Student: The target is a C-type cytochrome from Pseudomonadota: MYRAFILALGMTGLAATAQAGEADVAAGEKAYQQVCRNCHGPKAQGMSAYPKLADKEADYLTERLETYRAGERIGPNSPLMIPFAQELSDEDIVNIVGYITTAFK

The starting nanobody, numbered sequentially along its chain, is: QVQLVESGGGLVQAGGSLRLSCAASGNKFSKRVMGWYRQTPGSQRELVATIEFEDDDDAGNTNYVDSVKGRFTISGDNAKNTVYLQMSSLKPEDTAVYYCNLIEFRRRERQLLMYWGQGTQVTVSS

Predicted complex (target, then binder):
């Protein structure tokens, strides 16, 4: 009741700062190993229909994950990502992207 | 843990039909994508079709690559933990080994797992 309206205004400001957030690389590694590794590989090298992530920039990875989480298709293989991207929080995305862009470059 | 067993492949003349089946072993899942891929010698496996499952309820969204739209239909039978690929109007270029795939997300463990079948040959003669 009293805090719900304040959260709505805070959510607007939070959205503006989500991309500048500081990644927790250790949490990103754990999330990557749990939810990304089995499709994209232990070194993010890609396989079959799952692209290499190790050579992508942070803003590219963030934009793709957010787009898939919203249910939007970019190409013919997007349906492989969309259902699982929807399980990722904003914090997950920041941490996973931070891990990928620091661990494999 | 989960095993995927494909069946239904074989030799068929162009224009013919086949129905592939993939039976999955194991317990119910919270969110899954099952699908069919195909591979010719010297190429990577390519996606053919996917079907989404949520828990033990009805199958959700399906998706097809352009080359098979209107000719192939993917469907599921949750009671049998089985997915089917009905292939119609088959062409020689559909000749490949077809693989069943399962991707599951276990929400409690927060873990994504992927499984492959051993493949079934489809040969379309001209």
């Amino acid at each position: 009741m009293y805090r719900a309206f304040i959260l709505a205004l805070g959510m607007t400001g939070l959205a503006a700062t989500a991309q500048a957030g500081e990644a927790d690389v250790a949490a990103g590694e754990k999330a990557y190993q749990q939810v990304c590794r089995n499709c994209h590989g232990p070194k993010a090298q890609g396989m079959s229909a799952y692209p290499k992530l190790a050579d992508k920039e942070a803003d590219y990875l963030t934009e793709r994950l957010e787009t898939y989480r919203a249910g939007e298709r970019i190409g013919p293989n997007s349906p492989l990502m969309i259902p699982f991207a929807q399980e990722l929080s904003d914090e997950d995305i920041v941490n996973i992207v931070g891990y990928i862009t620091t661990a494999f470059k | 843990q989960v095993q995927l067993v494909e069946s239904g492949g074989g030799l068929v003349q162009a224009g013919g039909s086949l129905r592939l089946s993939c039976a999955a072993s194991g317990n119910k899942f919270s969110k899954r994508v099952m699908g069919w891929y195909r591979q010719t010698p010297g190429s990577q496996r390519e996606l053919v079709a996917t079907i989404e499952f949520e828990d033990d309820d009805d199958a959700g969204n399906t998706n097809y690559v352009d080359s098979v739209k209107g000719r192939f239909t993917i469907s599921g039978d949750n009671a049998k933990n089985t997915v089917y690929l009905q292939m119609s109007s088959l062409k020689p270029e559909d000749t490949a080994v077809y693989y069943c795939n399962l991707i599951e997300f276990r929400r409690r463990e927060r873990q994504l797992l992927m499984y492959w079948g051993q493949g079934t040959q489809v040969t379309v003669s001209s």

Tutor: Every structure and outcome here is a model's prediction, and none is an experimental measurement.

Student: What happens when the nanobody takes the swaps N101S and F105M together?

Tutor: The calculation strongly disfavors this candidate. In the starting design, Phe105 of the CDR3 loop packs against the target's Val35, Phe84 and Glu87, while Asn101, also in CDR3, only grazes the target's Tyr50. After the swaps, the model cannot place the binder with confidence. Replacing a rigid ring with flexible methionine may loosen the packing, but either swap could be responsible.

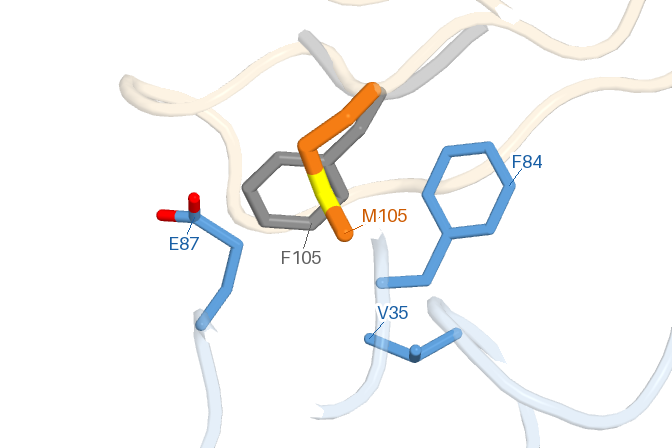
F105M beside the target's Val35, Phe84 and Glu87, with the old side chain in gray, the new one in orange and target residues in blue. Only one of the repeated predictions is pictured each time, with dashes for its possible hydrogen bonds; a bond that most other predictions lack is treated as absent in the text.

Student: What about E104M with R107E, both in CDR3?

Tutor: That ranks far worse than the starting design. The binder's Glu104 has little contact with the target's Phe84, but Arg107 forms a salt bridge with the target's Glu87. No reliable binding arrangement emerges for the candidate. Putting a negative charge where a positive one pairs with glutamate is a plausible cause, although E104M may contribute.

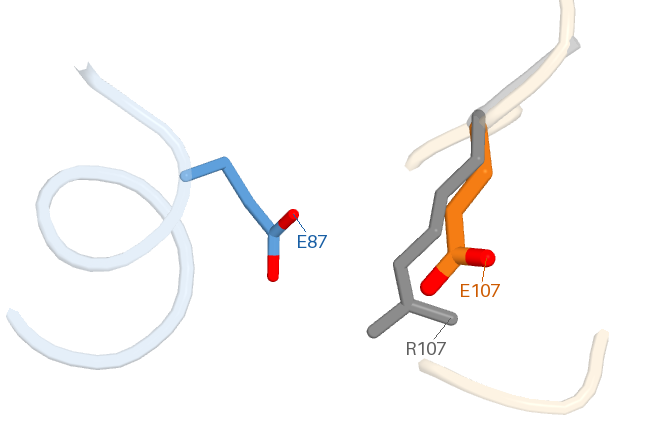
R107E shown with the target's Glu87.

Student: And R107Y on its own?

Tutor: It is a much poorer predicted binder, again without a dependable docked structure. Tyrosine is large and can donate a hydrogen bond, but it has no positive charge to offer the target's Glu87. Since this swap comes alone, it suggests that losing the arginine is costly even without introducing repulsion.

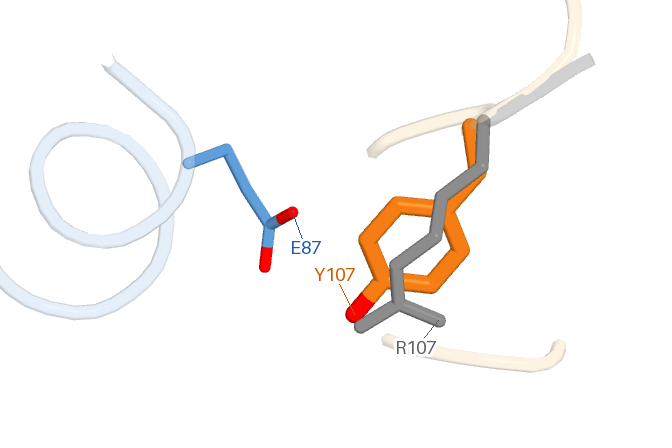
R107Y shown with the target's Glu87.

Student: How does F105S fare?

Tutor: It ranks worse, so the starting design remains the best design so far. Serine still touches the target's Phe84 but loses the phenylalanine's packing against Val35 and Glu87. A small polar side chain probably covers too little of this largely nonpolar patch.

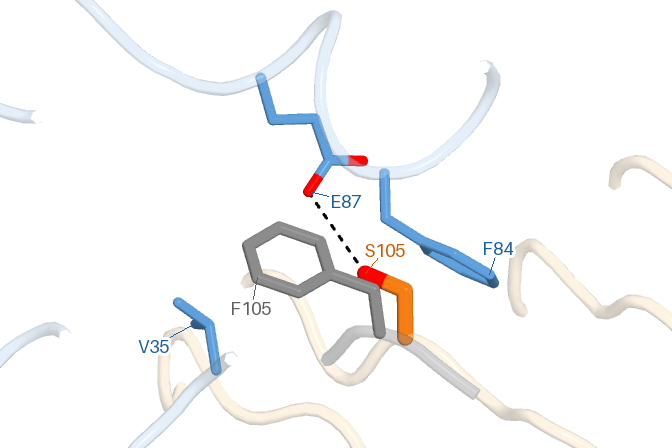
F105S among the target's Val35, Phe84 and Glu87.

Student: Suppose we combine L112T and L113N in CDR3.

Tutor: The ranking is about the same, and the swaps are not kept. The binder's Leu112 packs on the target's Val35 and Phe84, and its backbone hydrogen-bonds to Gln34 and Asn38. Threonine preserves those bonds and the Val35 packing, gives up Phe84, and adds a hydrogen bond to the backbone of Val35.

Next door, the binder's Asn113 hydrogen-bonds to the target's Asn38, which leucine hardly reaches. The binder's Lys31 also stops packing on Phe84. The polar gains may roughly offset the lost packing.

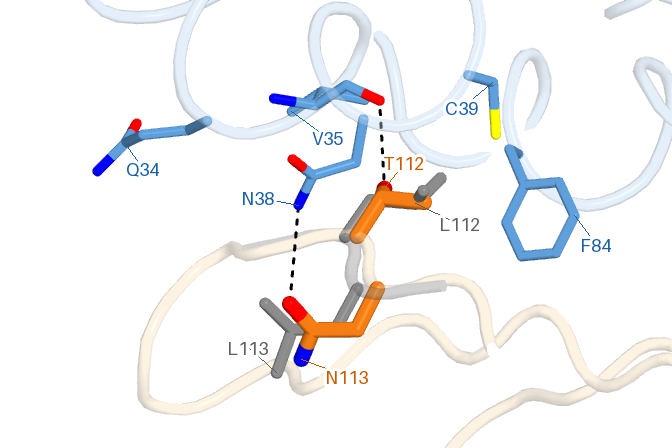
L112T and L113N with the target's Gln34, Val35, Asn38, Cys39 and Phe84.

Student: What does F105L do?

Tutor: The calculation has no clear preference, so phenylalanine stays. Leucine loses contact with the target's Val35 but still packs against Phe84 and Glu87. Set beside serine, this suggests that the position needs nonpolar bulk and can do without an aromatic ring. Methionine is harder to judge because it comes paired with N101S.

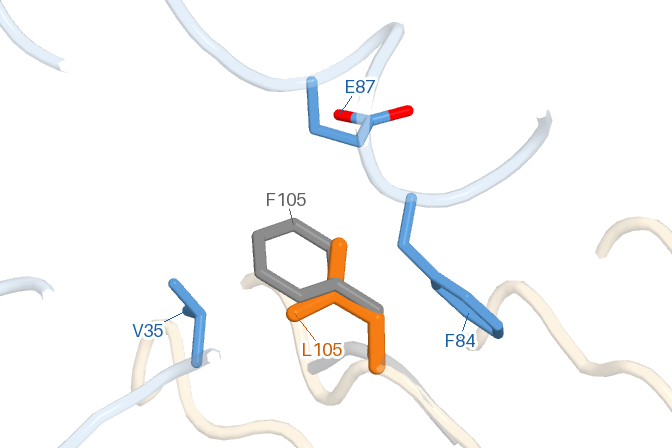
F105L among the target's Val35, Phe84 and Glu87.

Student: How about K31V together with L112G?

Tutor: The pair is predicted to destabilize the complex substantially. Lys31, in the binder's CDR1, forms a salt bridge with the target's Glu87, hydrogen-bonds to the backbone of Pro83, and packs on Pro83 and Phe84. Valine manages only a faint contact with Pro83. Glycine at 112 keeps the backbone bonds to the target's Gln34 and Asn38, but has no side chain to lay against Val35 and Phe84.

Elsewhere, the binder's Val33 loses contact with Phe84. Its Tyr37 and Ile103 gain packing on the target's Ala49 and Leu80, respectively, and its Asn101 gains a hydrogen bond to Tyr50. These gains evidently fall short, and the damage cannot be divided between the swaps.

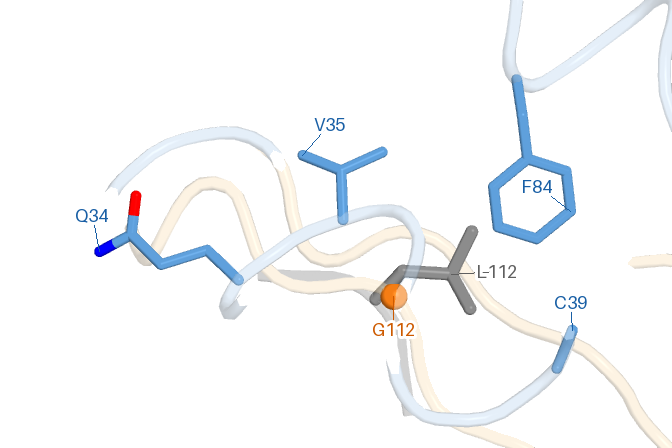
L112G with the target's Gln34, Val35, Cys39 and Phe84.

Student: What if the only swap is K31D?

Tutor: That candidate is far inferior by the score, and the model finds no trustworthy placement for it. Aspartate is short and negative, so it can neither pair with the target's Glu87 nor donate lysine's hydrogen bond to the backbone carbonyl of Pro83. It may also repel Glu87.

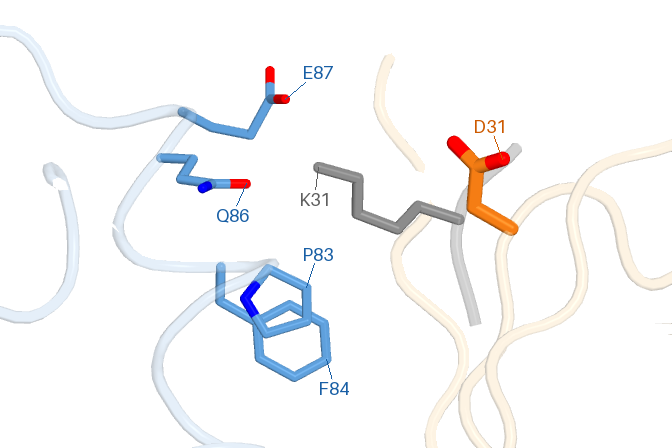
K31D near the target's Pro83, Phe84, Gln86 and Glu87.

Student: Over in CDR2, what comes of E52Q?

Tutor: Predicted binding is essentially unchanged, and the swap is not adopted. Glutamate and glutamine both pack against the target's Pro83. Their shapes are similar, so this contact seems to depend little on charge.

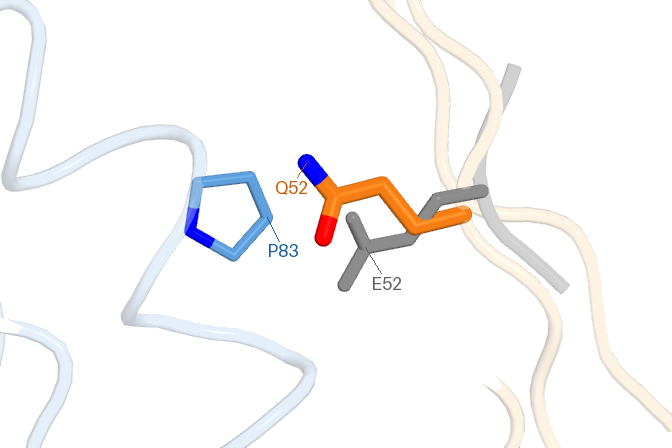
E52Q beside the target's Pro83.

Student: And R110L combined with M114F, back in CDR3?

Tutor: Together they rank far worse. The binder's Arg110 forms a salt bridge with the target's Asp92, and Met114 packs against Cys39 and Tyr50. With both replaced, the binder's position becomes uncertain. Leucine cannot make the salt bridge, and a rigid phenylalanine might fit poorly where methionine bends, but neither explanation is tested separately.

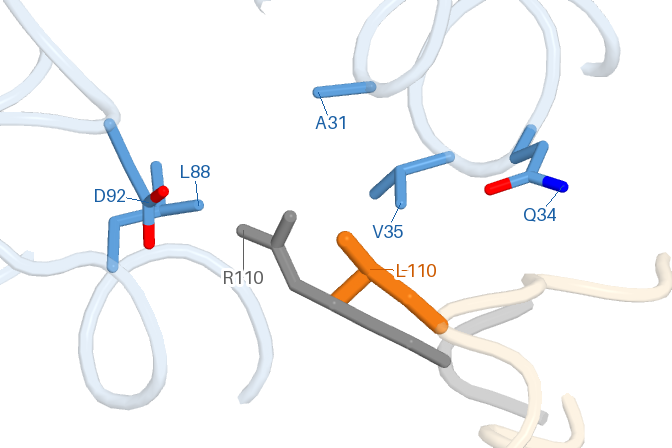
R110L with the target's Ala31, Gln34, Val35, Leu88 and Asp92.

Student: What is the outcome for R107K with E109F?

Tutor: This candidate is disfavored by the calculation. Lysine retains the positive charge, yet it scarcely contacts the target's Glu87 and the salt bridge is gone. At CDR3 position 109, glutamate and phenylalanine alike only brush the target's Gln34. The binder's Phe105 also loses its packing on Val35. Arginine's longer reach and broad charged tip may matter at 107, although E109F could share the blame.

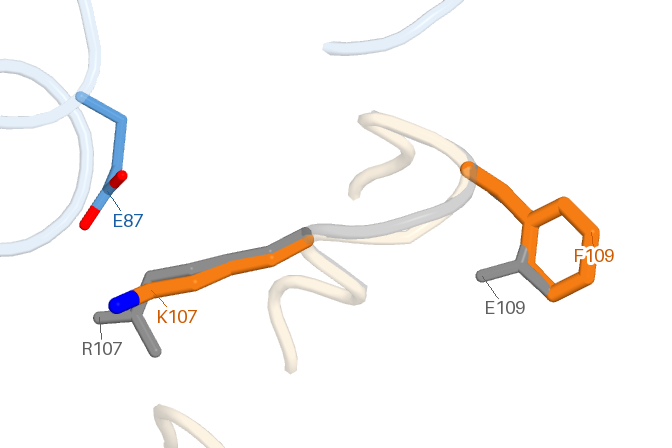
R107K and E109F shown with the target's Glu87.

Student: How does K31Y compare with the best design so far?

Tutor: It is a far poorer predicted binder. Tyrosine still packs on the target's Pro83, but the backbone hydrogen bond, the Phe84 contact and the Glu87 salt bridge all disappear. The binder's Val33 also loses Pro83, while its Tyr37 picks up the target's Ala49. Valine, aspartate and tyrosine all lack lysine's positive tip, which points to that group as what position 31 needs.

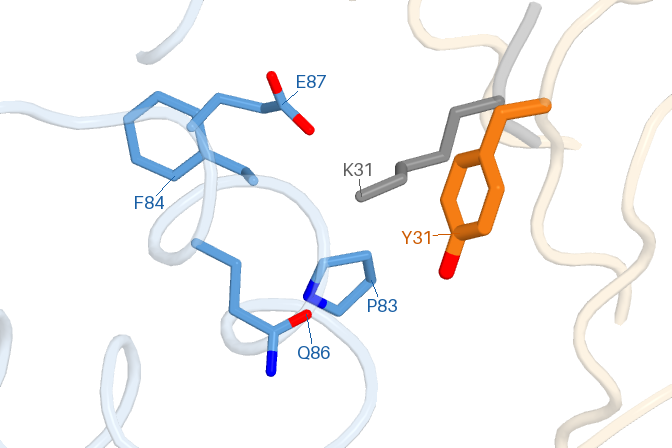
K31Y near the target's Pro83, Phe84, Gln86 and Glu87.

Student: What about F29G and I103L?

Tutor: The calculation favors this candidate, which becomes the best design so far. Position 29 in CDR1 has no lasting target contact as either phenylalanine or glycine. At 103 in CDR3, leucine packs on the target's Phe84, as isoleucine does, and the binder's Phe105 loses its contact with Val35. These contacts do not explain the gain. Glycine might free CDR1 to adjust, or leucine's branching might fit better, but neither swap can be credited alone.

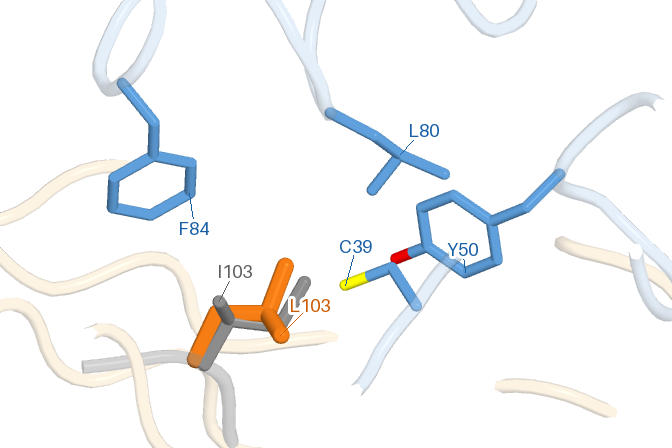
I103L among the target's Cys39, Tyr50, Leu80 and Phe84.

Student: With those two carried forward, what does M114N do?

Tutor: It is predicted to stabilize the complex, and it is kept. In the best design so far, the binder's Met114 packs on the target's Asn38 and Cys39. Asparagine maintains that packing and adds a hydrogen bond to the backbone of Asn38. A compact amide probably suits this spot because it stays in contact while satisfying a polar backbone group, which methionine does not.

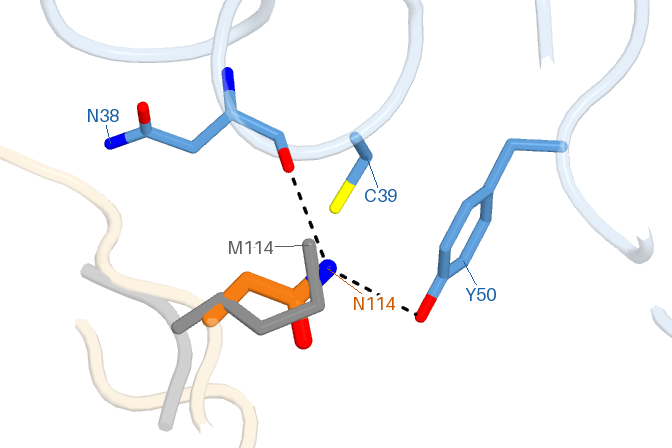
M114N with the target's Asn38, Cys39 and Tyr50.

Student: And adding Q111K in CDR3?

Tutor: It ranks about level with the best design so far, so glutamine stays. Either side chain makes only glancing contact with the target's Gln34. The added positive charge finds no partner, which may be why it makes so little difference.

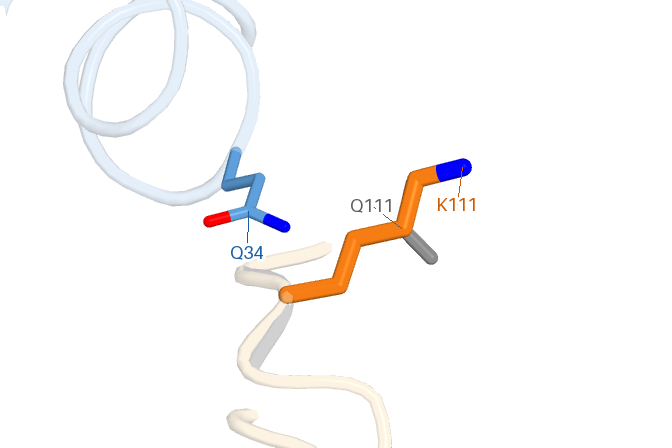
Q111K beside the target's Gln34.

Student: What happens with M34V and L113D?

Tutor: This candidate is superior by the score, and both swaps are retained. The binder's position 34, in CDR1, has no persistent target contact before or after. At 113, aspartate hydrogen-bonds to the target's Asn38, where leucine hardly makes contact. The backbone of the binder's Glu109 gains a hydrogen bond to the target's Gln34, and the binder's Gln111 gains one to the backbone of that same residue. The framework's Asn63 loses a bond to the backbone of the target's Pro76.

CDR3 seems better secured along this helix. Still, M34V could act indirectly, and the Asn38 bond made by L113N brings no net gain alongside L112T, so aspartate cannot take sole credit.

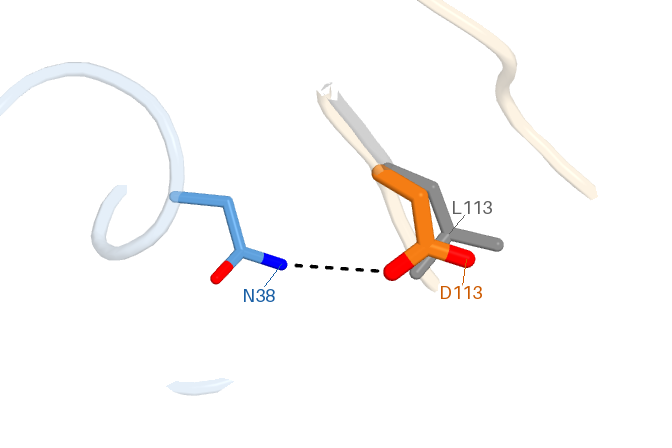
L113D beside the target's Asn38.

Student: Which design is best overall?

Tutor: The one carrying F29G, M34V, I103L, L113D and M114N. It ranks far better than the start, and its predicted interface is confident.

Its sequence is: QVQLVESGGGLVQAGGSLRLSCAASGNKGSKRVVGWYRQTPGSQRELVATIEFEDDDDAGNTNYVDSVKGRFTISGDNAKNTVYLQMSSLKPEDTAVYYCNLLEFRRRERQLDNYWGQGTQVTVSS

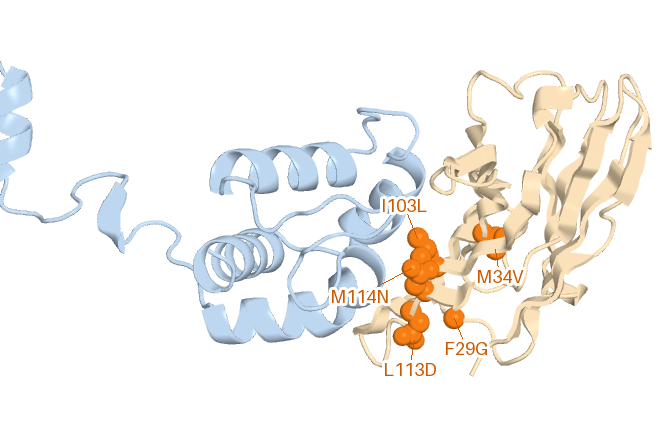
The whole final complex, with the target in pale blue, the binder in pale orange and the side chains that differ from the start as orange spheres.

Student: So what does this target want from a binder?

Tutor: The predictions favor positive side chains facing its acidic residues: the binder's Lys31 and Arg107 at the target's Glu87 and, on less direct evidence, Arg110 at Asp92.

They also favor nonpolar cover around the target's Phe84, supplied by the binder's Val33, Leu103, Phe105 and Leu112, with leucine an acceptable alternative at 105. From the framework, Leu47 packs on the target's Leu80, Trp116 packs on Tyr50, and Asn63 hydrogen-bonds to Arg73, though no swap tests these.

Along the target's Gln34 to Cys39, the preference is for hydrogen bonding, through the binder's backbone at 112 and short polar side chains at 113 and 114. In the final model, Asn114 also bonds to the target's Tyr50. Binder positions 52 and 111 tolerate the swaps tried there.

The predictions argue against removing or reversing the positive charges facing Glu87, assuming lysine can stand in for Arg107, or shrinking position 105 to a small polar residue.